Side-chain changes in a minibinder against the PilZ domain of aq_1211

An arginine on a loop, long and positively charged, stands out in this binding site on the PilZ domain of aq_1211, an uncharacterized protein from Aquifex aeolicus.

Target sequence: EKRQHVRVQPDKPIPVYIKEKDTVGSILDISVGGIGVFLKEKVVEPEEVVTLEFELEGEEIKTKGECRYTIPYRAGYRAGFKFVDLSTRYENIIGRYVM

The starting design, a helical minibinder of 86 residues: GKQEIADIIEKKLKQVIEKEETIEAFLEAFKKAYDEASGIKDQEKFQFEIMAKLRPFVDEMGNPVEGTMLLTTLDMAFSEVEKQNQ

This is the structural model for those sequences.
């Protein structure tokens, strides 16, 4: 029983839009299970489900994410999201990116 | 050091920021913030102070996407230098 997902830090910042908060963050790390996001403001709380929009390798991804934590980080915040109901197509795109 | 971090920032920003003058202005602000924070010995506190000093600069940009990318690039540069020291 393995609970680990390979997590990758992008080589360059990747913006992520949080639709319900009209806010852009930046991906700090990504796995098939979720993303860590840098935010300038504390706009999400744990257990909130939001729509995350970002692009990987030319593919647009629009998926739900549940905020698992929001903590102070680098004069802003780090928010951790678990993907909710991630489609098989998006899972494959993310899987290829992190592999 | 200061120039090593600035070089990493410039390389990464050229991939995501089109306007060279924005990159140049950020690098100048970074170097000033670095010098102003240089008395801080705790590396984590030092990096936090640089980020905090740069926050007003990026907020003035008027482009929240650019501001977020600028700050994230600095975080990436700090992390890259930390890896090189291991």
């Amino acid at each position: 029983e393995k609970r680990q997902h390979v997590r990758v830090q992008p080589d360059k910042p990747i913006p992520v839009y949080i639709k319900e908060k009209d806010t852009v963050g930046s991906i700090l790390d990504i796995s098939v299970g979720g993303i860590g996001v840098f935010l300038k403001e504390k706009v999400v709380e744990p257990e909130e489900v939001v729509t995350l929009e970002f692009e990987l390798e030319g593919e647009e991804i629009k998926t739900k994410g549940e905020c698992r934590y929001t903590i102070p980080y680098r004069a802003g915040y780090r928010a951790g999201f678990k993907f909710v109901d991630l489609s098989t197509r998006y899972e494959n795109i993310i899987g290829r990116y992190v592999m | 050091g200061k120039q090593e971090i600035a070089d990493i920032i410039e390389k990464k920003l050229k991939q995501v920021i089109e306007k060279e003058e924005t990159i140049e202005a950020f690098l100048e602000a970074f170097k000033k913030a670095y010098d102003e924070a240089s008395g801080i010995k705790d590396q984590e506190k030092f990096q936090f102070e640089i980020m905090a000093k740069l926050r007003p600069f990026v907020d003035e940009m008027g482009n929240p996407v650019e501001g977020t990318m600028l700050l994230t690039t600095l975080d990436m540069a700090f992390s890259e230098v930390e890896k090189q020291n291991q």

All structures and binding effects here were computed, not measured.

That arginine, target R74, lay between Y73 and A75. The site also included a loop from Q9 to P13, strands carrying V24, G25, S26 and F38, and a loop bearing K40 and E41. The binder met them with helices 1, 3 and 4. Each trial changed the running best, initially the starting design.

Trial 1 combined R55→I and D75→V. On helix 3, R55 had hydrogen-bonded to the backbone of target K40 and A75 and formed a salt bridge with E41. On helix 4, D75 had hydrogen-bonded to target Y73 and paired with R74. By the model's reckoning, the variant was a weaker binder than the running best. It had no reliable pose, perhaps because hydrocarbon side chains could not replace those polar bonds.

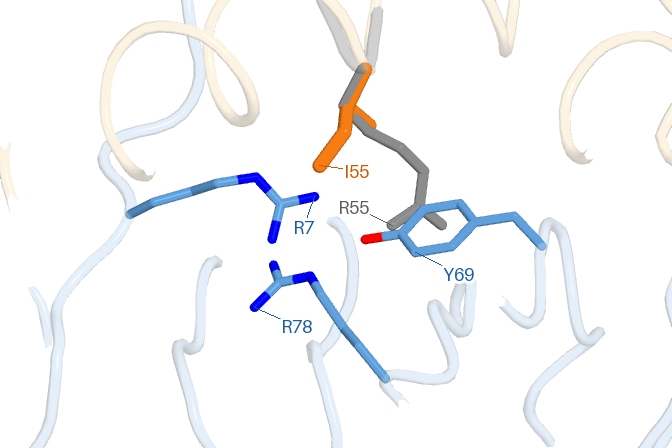
R55→I near target R7, Y69 and R78, with the old binder overlaid on the new pose (old side chain gray, new orange, target residues blue). In every panel, a dashed line is a polar contact in that particular model; the description keeps to bonds found in a majority of the models.

Trial 2 paired D75→W, at the contact with target Y73 and R74, with M76→D, whose methionine had rested against target K12 and P13. The variant was dropped, being predicted to bind far worse. Its placement was uncertain; a bulky ring and a charge beside proline may both have fitted poorly.

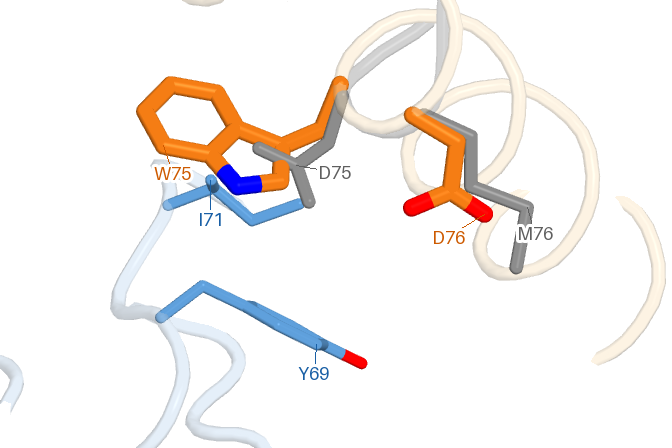
D75→W and M76→D near target Y69 and I71, old binder overlaid.

Trial 3 made M69→K and D75→I. Binder M69 had touched target P13, P15 and S26, while D75 had held Y73 and R74. With these changes, the modelled binder appeared to bind far less tightly. No dependable pose emerged. Charging a largely nonpolar contact or losing the aspartate could have been responsible.

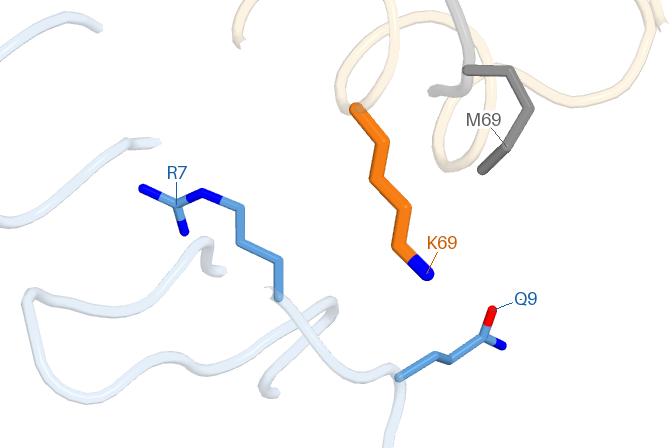
M69→K near target R7 and Q9, old binder overlaid.

Trial 4 tried V16→I, where helix 1 met target K12 and P13, with D75→M opposite Y73 and R74. In the prediction, this pair greatly underperformed the running best. The binder could not be placed with confidence. Since V16→I was conservative, the missing aspartate seemed the likelier cause.

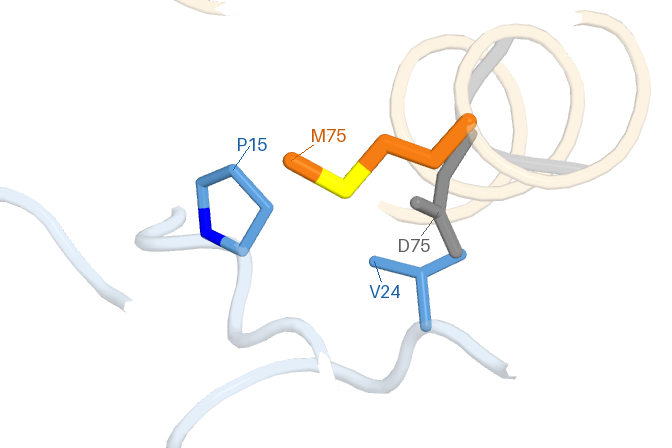
D75→M near target P15 and V24, old binder overlaid.

Trial 5 made T73→A and S79→N on helix 4, where the old residues had only grazed target P13 and R74, respectively. The model reckoned this a far stronger binder, and it became the running best. Binder A73 remained peripheral, N79 hydrogen-bonded to target R74, and M76 gained contact with target P10. The longer amide plausibly reached where serine could not, though either change may have contributed.

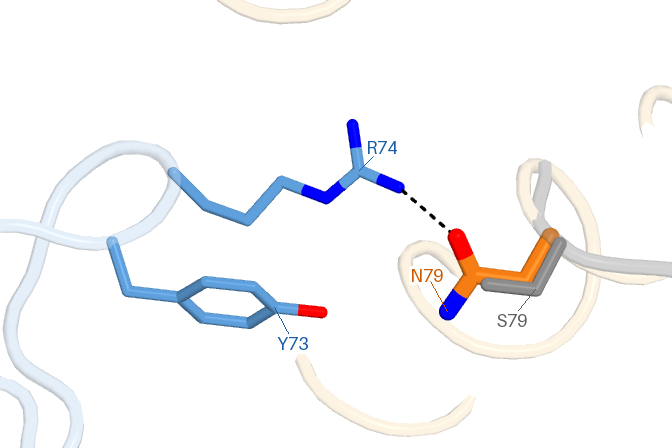
S79→N with target Y73 and R74.

Trial 6 revisited both positions with A73→V, at the fringe of target P13, and N79→E, replacing the amide bonded to target R74. This variant was discarded, with much worse predicted binding. Without a trustworthy pose the cause was unclear, although valine suits helices less well than alanine does.

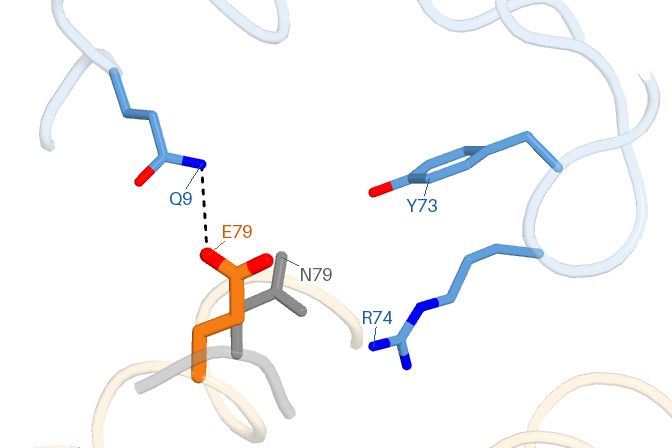
N79→E with target Q9, Y73 and R74.

Trial 7 combined V58→A and M76→Q. Binder V58 had scarcely reached target K40, while M76 had lain against P10, K12 and P13. With this pair, the binder appeared in the model to bind more tightly, and both changes were carried forward. Q76 still touched target K12 and P13 and added a hydrogen bond to the K12 backbone, though binder T68 lost one to target V24. An amide probably suited the loop's exposed backbone, but its effect was not isolated.

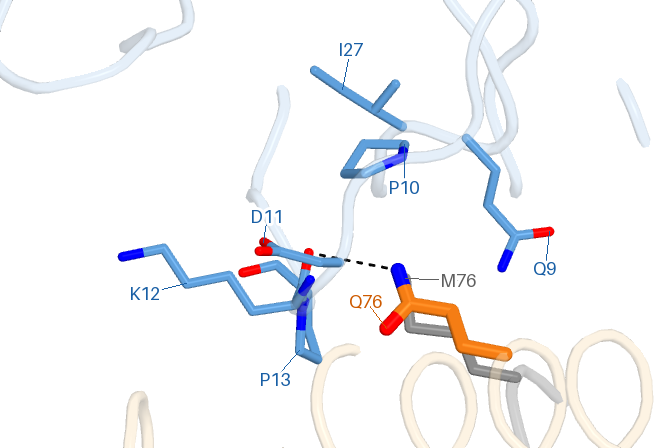
M76→Q with target Q9 through P13 and I27.

Trial 8 made A52→H, at the edge of target A75, and R55→Y, replacing the arginine that engaged target K40, E41 and A75. The pair's computed binding fell far below that of the running best. H52 remained marginal, while Y55 hydrogen-bonded to the target backbone from R74 to G76. The E41 salt bridge vanished, as did contact between binder L71 and target F38, suggesting that the new rings disturbed neighboring packing.

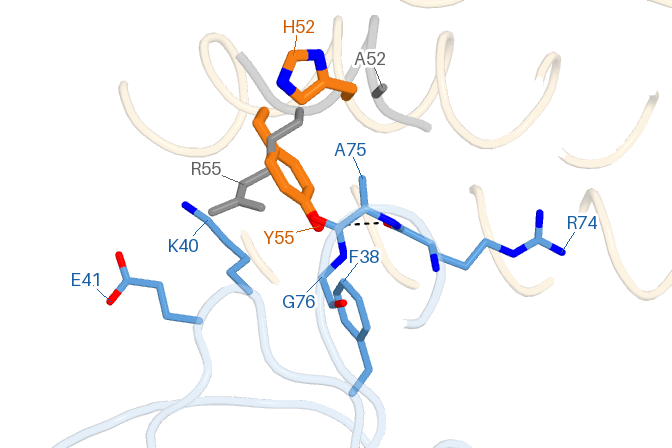
R55→Y and A52→H with target F38, K40, E41 and R74 through G76.

Trial 9 paired Q15→P with N79→D. Binder Q15 had leaned on target K12, and N79 by then hydrogen-bonded to target Q9 and R74. By the model's estimate, this was a far weaker binder. The proline still touched target K12, and D79 bonded to Q9 and formed a salt bridge with R74, but binder F78 lost contact with that arginine. Proline may have strained helix 1.

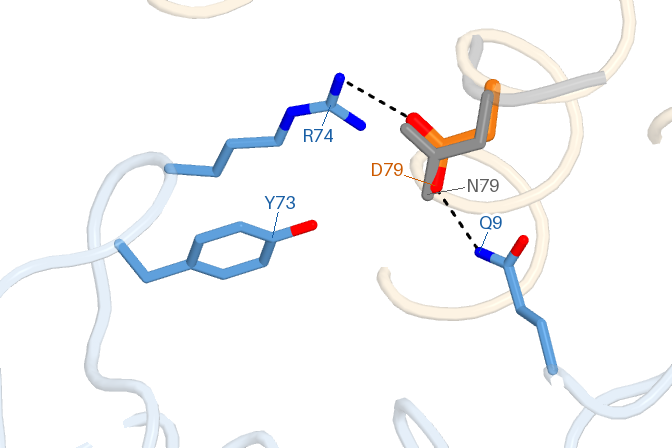
N79→D with target Q9, Y73 and R74.

Trial 10 made F48→D and D75→V. The phenylalanine had covered target R74 and A75, and the aspartate had bonded to Y73 and R74. The variant was dropped for far worse predicted binding. Its pose was unresolved, possibly because target R74 lost both its aromatic neighbor and its established acidic partner.

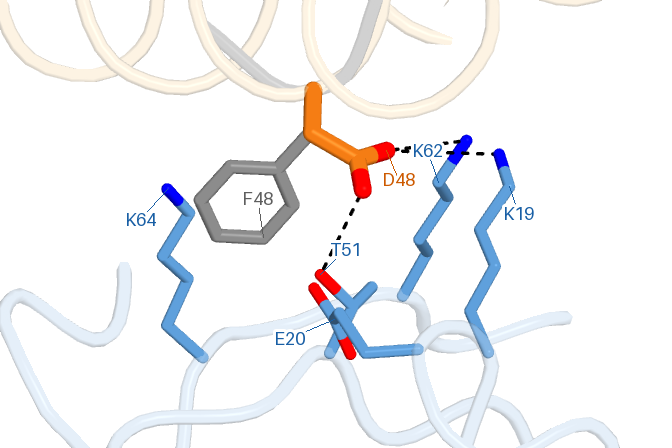
F48→D near target K19, E20, K62 and K64, old binder overlaid.

Trial 11 combined D59→V, replacing a salt-bridge partner of target K40, with M69→K, whose methionine had lain along target P13, I14 and P15. With these changes, computed binding appeared much looser. No convincing pose formed. Both variants carrying K69 fared badly, hinting that charge was unwelcome there.

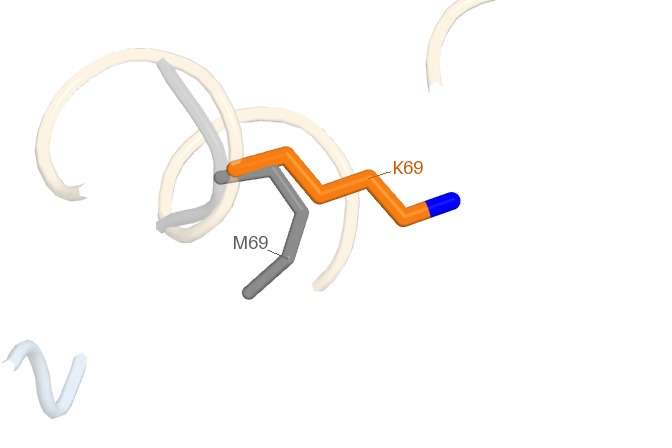
M69→K with the old binder overlaid and no target residue near enough to draw.

Trial 12 tried F48→D, at the contact with target R74 and A75, and Q76→K, at the contact with target K12 and P13. This set underperformed the running best by a wide predicted margin. D48 paired with target R74 and K76 bonded to the backbone of target P10, but binder D75 lost part of its hold on R74. That loss, or placing lysine beside target K12, may have outweighed the gains.

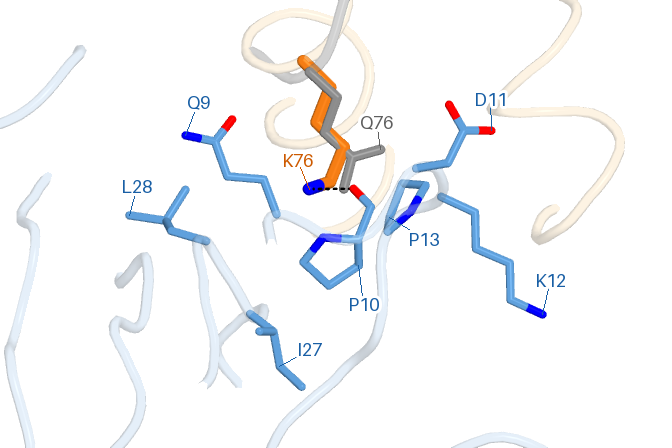
Q76→K with target Q9 through P13, I27 and L28.

Trial 13 made R55→E and Q76→Y. The arginine had bonded to target K40, E41 and A75, and the glutamine to the backbone of target K12. The model judged the variant a far weaker binder and could not place it reliably. Glutamate may have repelled target E41, and tyrosine may have crowded the K12 loop.

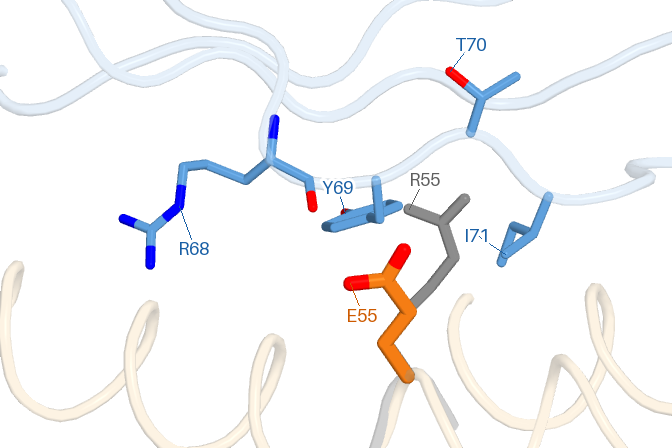
R55→E near target R68 through I71, old binder overlaid.

Trial 14 combined K12→S and V65→I. The binder's own K12 had hydrogen-bonded to the backbone of target D11, and V65 had touched target V24. The variant was set aside, predicted to bind far worse. I65 reached target P15 as well as V24, but S12 hardly met the target, and binder Q76 lost contact with target P13. Serine was probably too short to stand in for lysine.

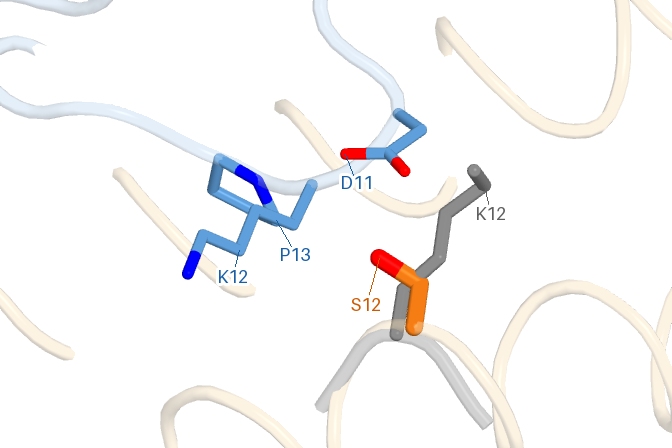
Binder K12→S with target D11, K12 and P13.

Trial 15 made Q47→E and T68→I. The glutamine had hydrogen-bonded to target R74, and the threonine had sat on target G25. With these changes, the binder was predicted to hold on more tightly, and it became the running best. E47 lay against R74 and formed a salt bridge, while I68 spread across target V24, G25, F38 and K40. Charge pairing and fuller nonpolar coverage could each have helped.

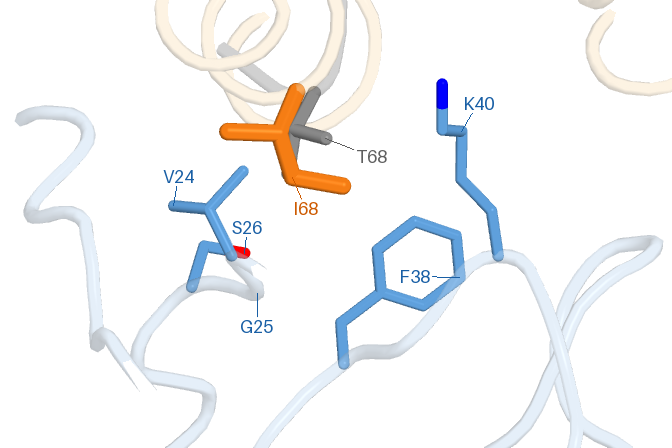
T68→I with target V24, G25, S26, F38 and K40.

Trial 16 paired M51→W, whose methionine had touched target R74, with R55→Q, at the contact with target K40, E41 and A75. In the calculation, the pair underperformed the running best. W51 reached target F38, R74 and A75, but Q55 made little contact and binder L71 lost F38. The large ring may simply have displaced existing contacts.

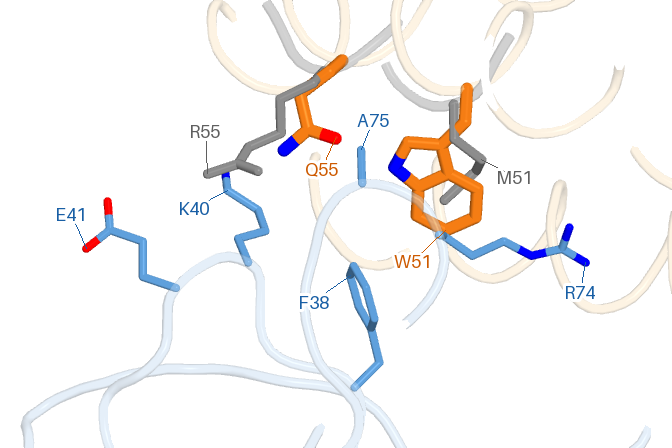
M51→W and R55→Q with target F38, K40, E41, R74 and A75.

Trial 17 made T72→S and D75→V. Binder T72 had nestled against target P13 and hydrogen-bonded to S26, while D75 had engaged Y73 and R74. By the model's reckoning, this was a much weaker binder. As with every replacement of D75, the pose was uncertain, again implicating the aspartate.

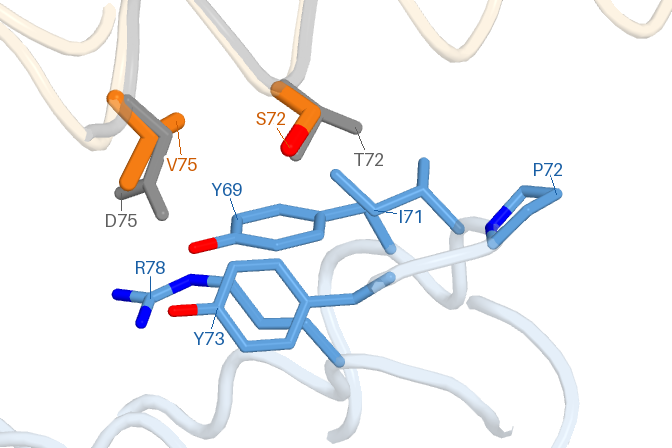
T72→S and D75→V near target Y69, I71, P72, Y73 and R78, old binder overlaid.

Trial 18 combined R55→L, removing the bonds to target K40, E41 and A75, with G67→Q, where glycine had made no consistent contact. The variant brought no predicted gain or loss to speak of, so the running best stayed. L55 only brushed target A75, but Q67 hydrogen-bonded to target K40, perhaps compensating.

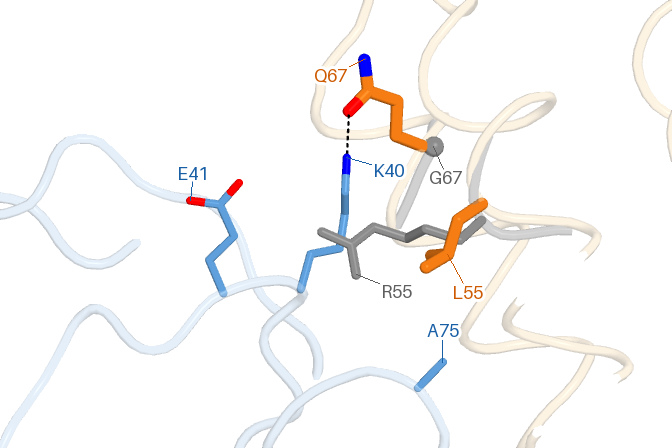
R55→L and G67→Q with target K40, E41 and A75.

Trial 19 paired R55→L, removing the same bonds, with F48→D, whose ring had covered target R74 and A75. With this pair, the modelled binder appeared to bind about as tightly, and the running best was unchanged. D48 formed a salt bridge with R74, while L55 made little contact. The new bridge may have offset the losses; neither old residue seemed indispensable in this setting.

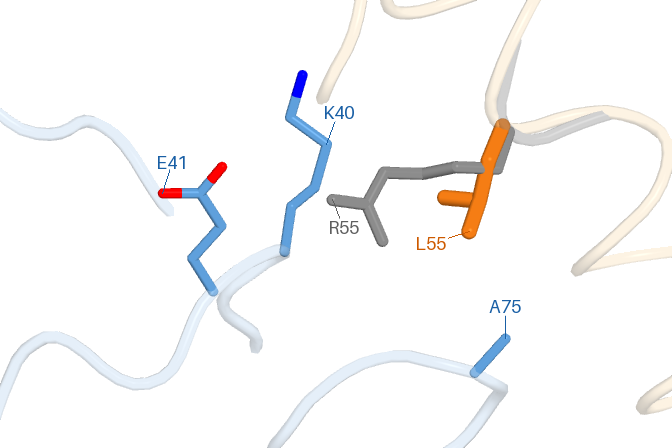
R55→L with target K40, E41 and A75.

The best design overall came from trial 15. It carried Q47→E, V58→A, T68→I, T73→A, M76→Q and S79→N, had a confidently modelled interface, and was predicted to bind far better than the start.

Final sequence: GKQEIADIIEKKLKQVIEKEETIEAFLEAFKKAYDEASGIKDQEKFEFEIMAKLRPFADEMGNPVEGIMLLTALDQAFNEVEKQNQ

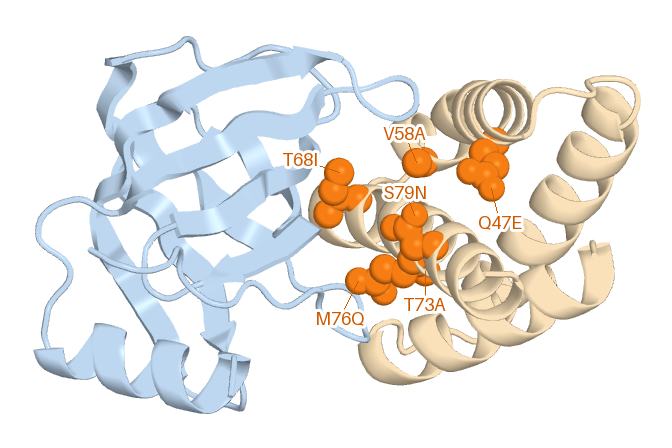
The final complex, with the target pale blue, the binder pale orange and side chains differing from the start as orange spheres.

The predictions favored surrounding target R74 with acids at binder positions 47 and 75, a neutral amide at 79, and nonpolar side chains at 48, 51 and 78. Over the target's strands and P13, they favored hydrophobic binder residues I68, M69 and L71, with T72 bonding to target S26. Along the target's D11 and K12 backbone, they favored long hydrogen-bond donors: lysine at binder position 12 and glutamine at 76. Binder D59 and R55 complemented target K40 and E41, although R55, like F48, was replaceable in some combinations.

Because changes came in pairs, these single-position preferences remained inferences. The predictions most consistently disfavored replacing binder D75 with a hydrophobic residue. They also went against variants with lysine at 69, proline in helix 1, an acid at 79, a charged or aromatic residue at 76, or new bulky rings at 51, 52 and 55, even when those variants made new contacts.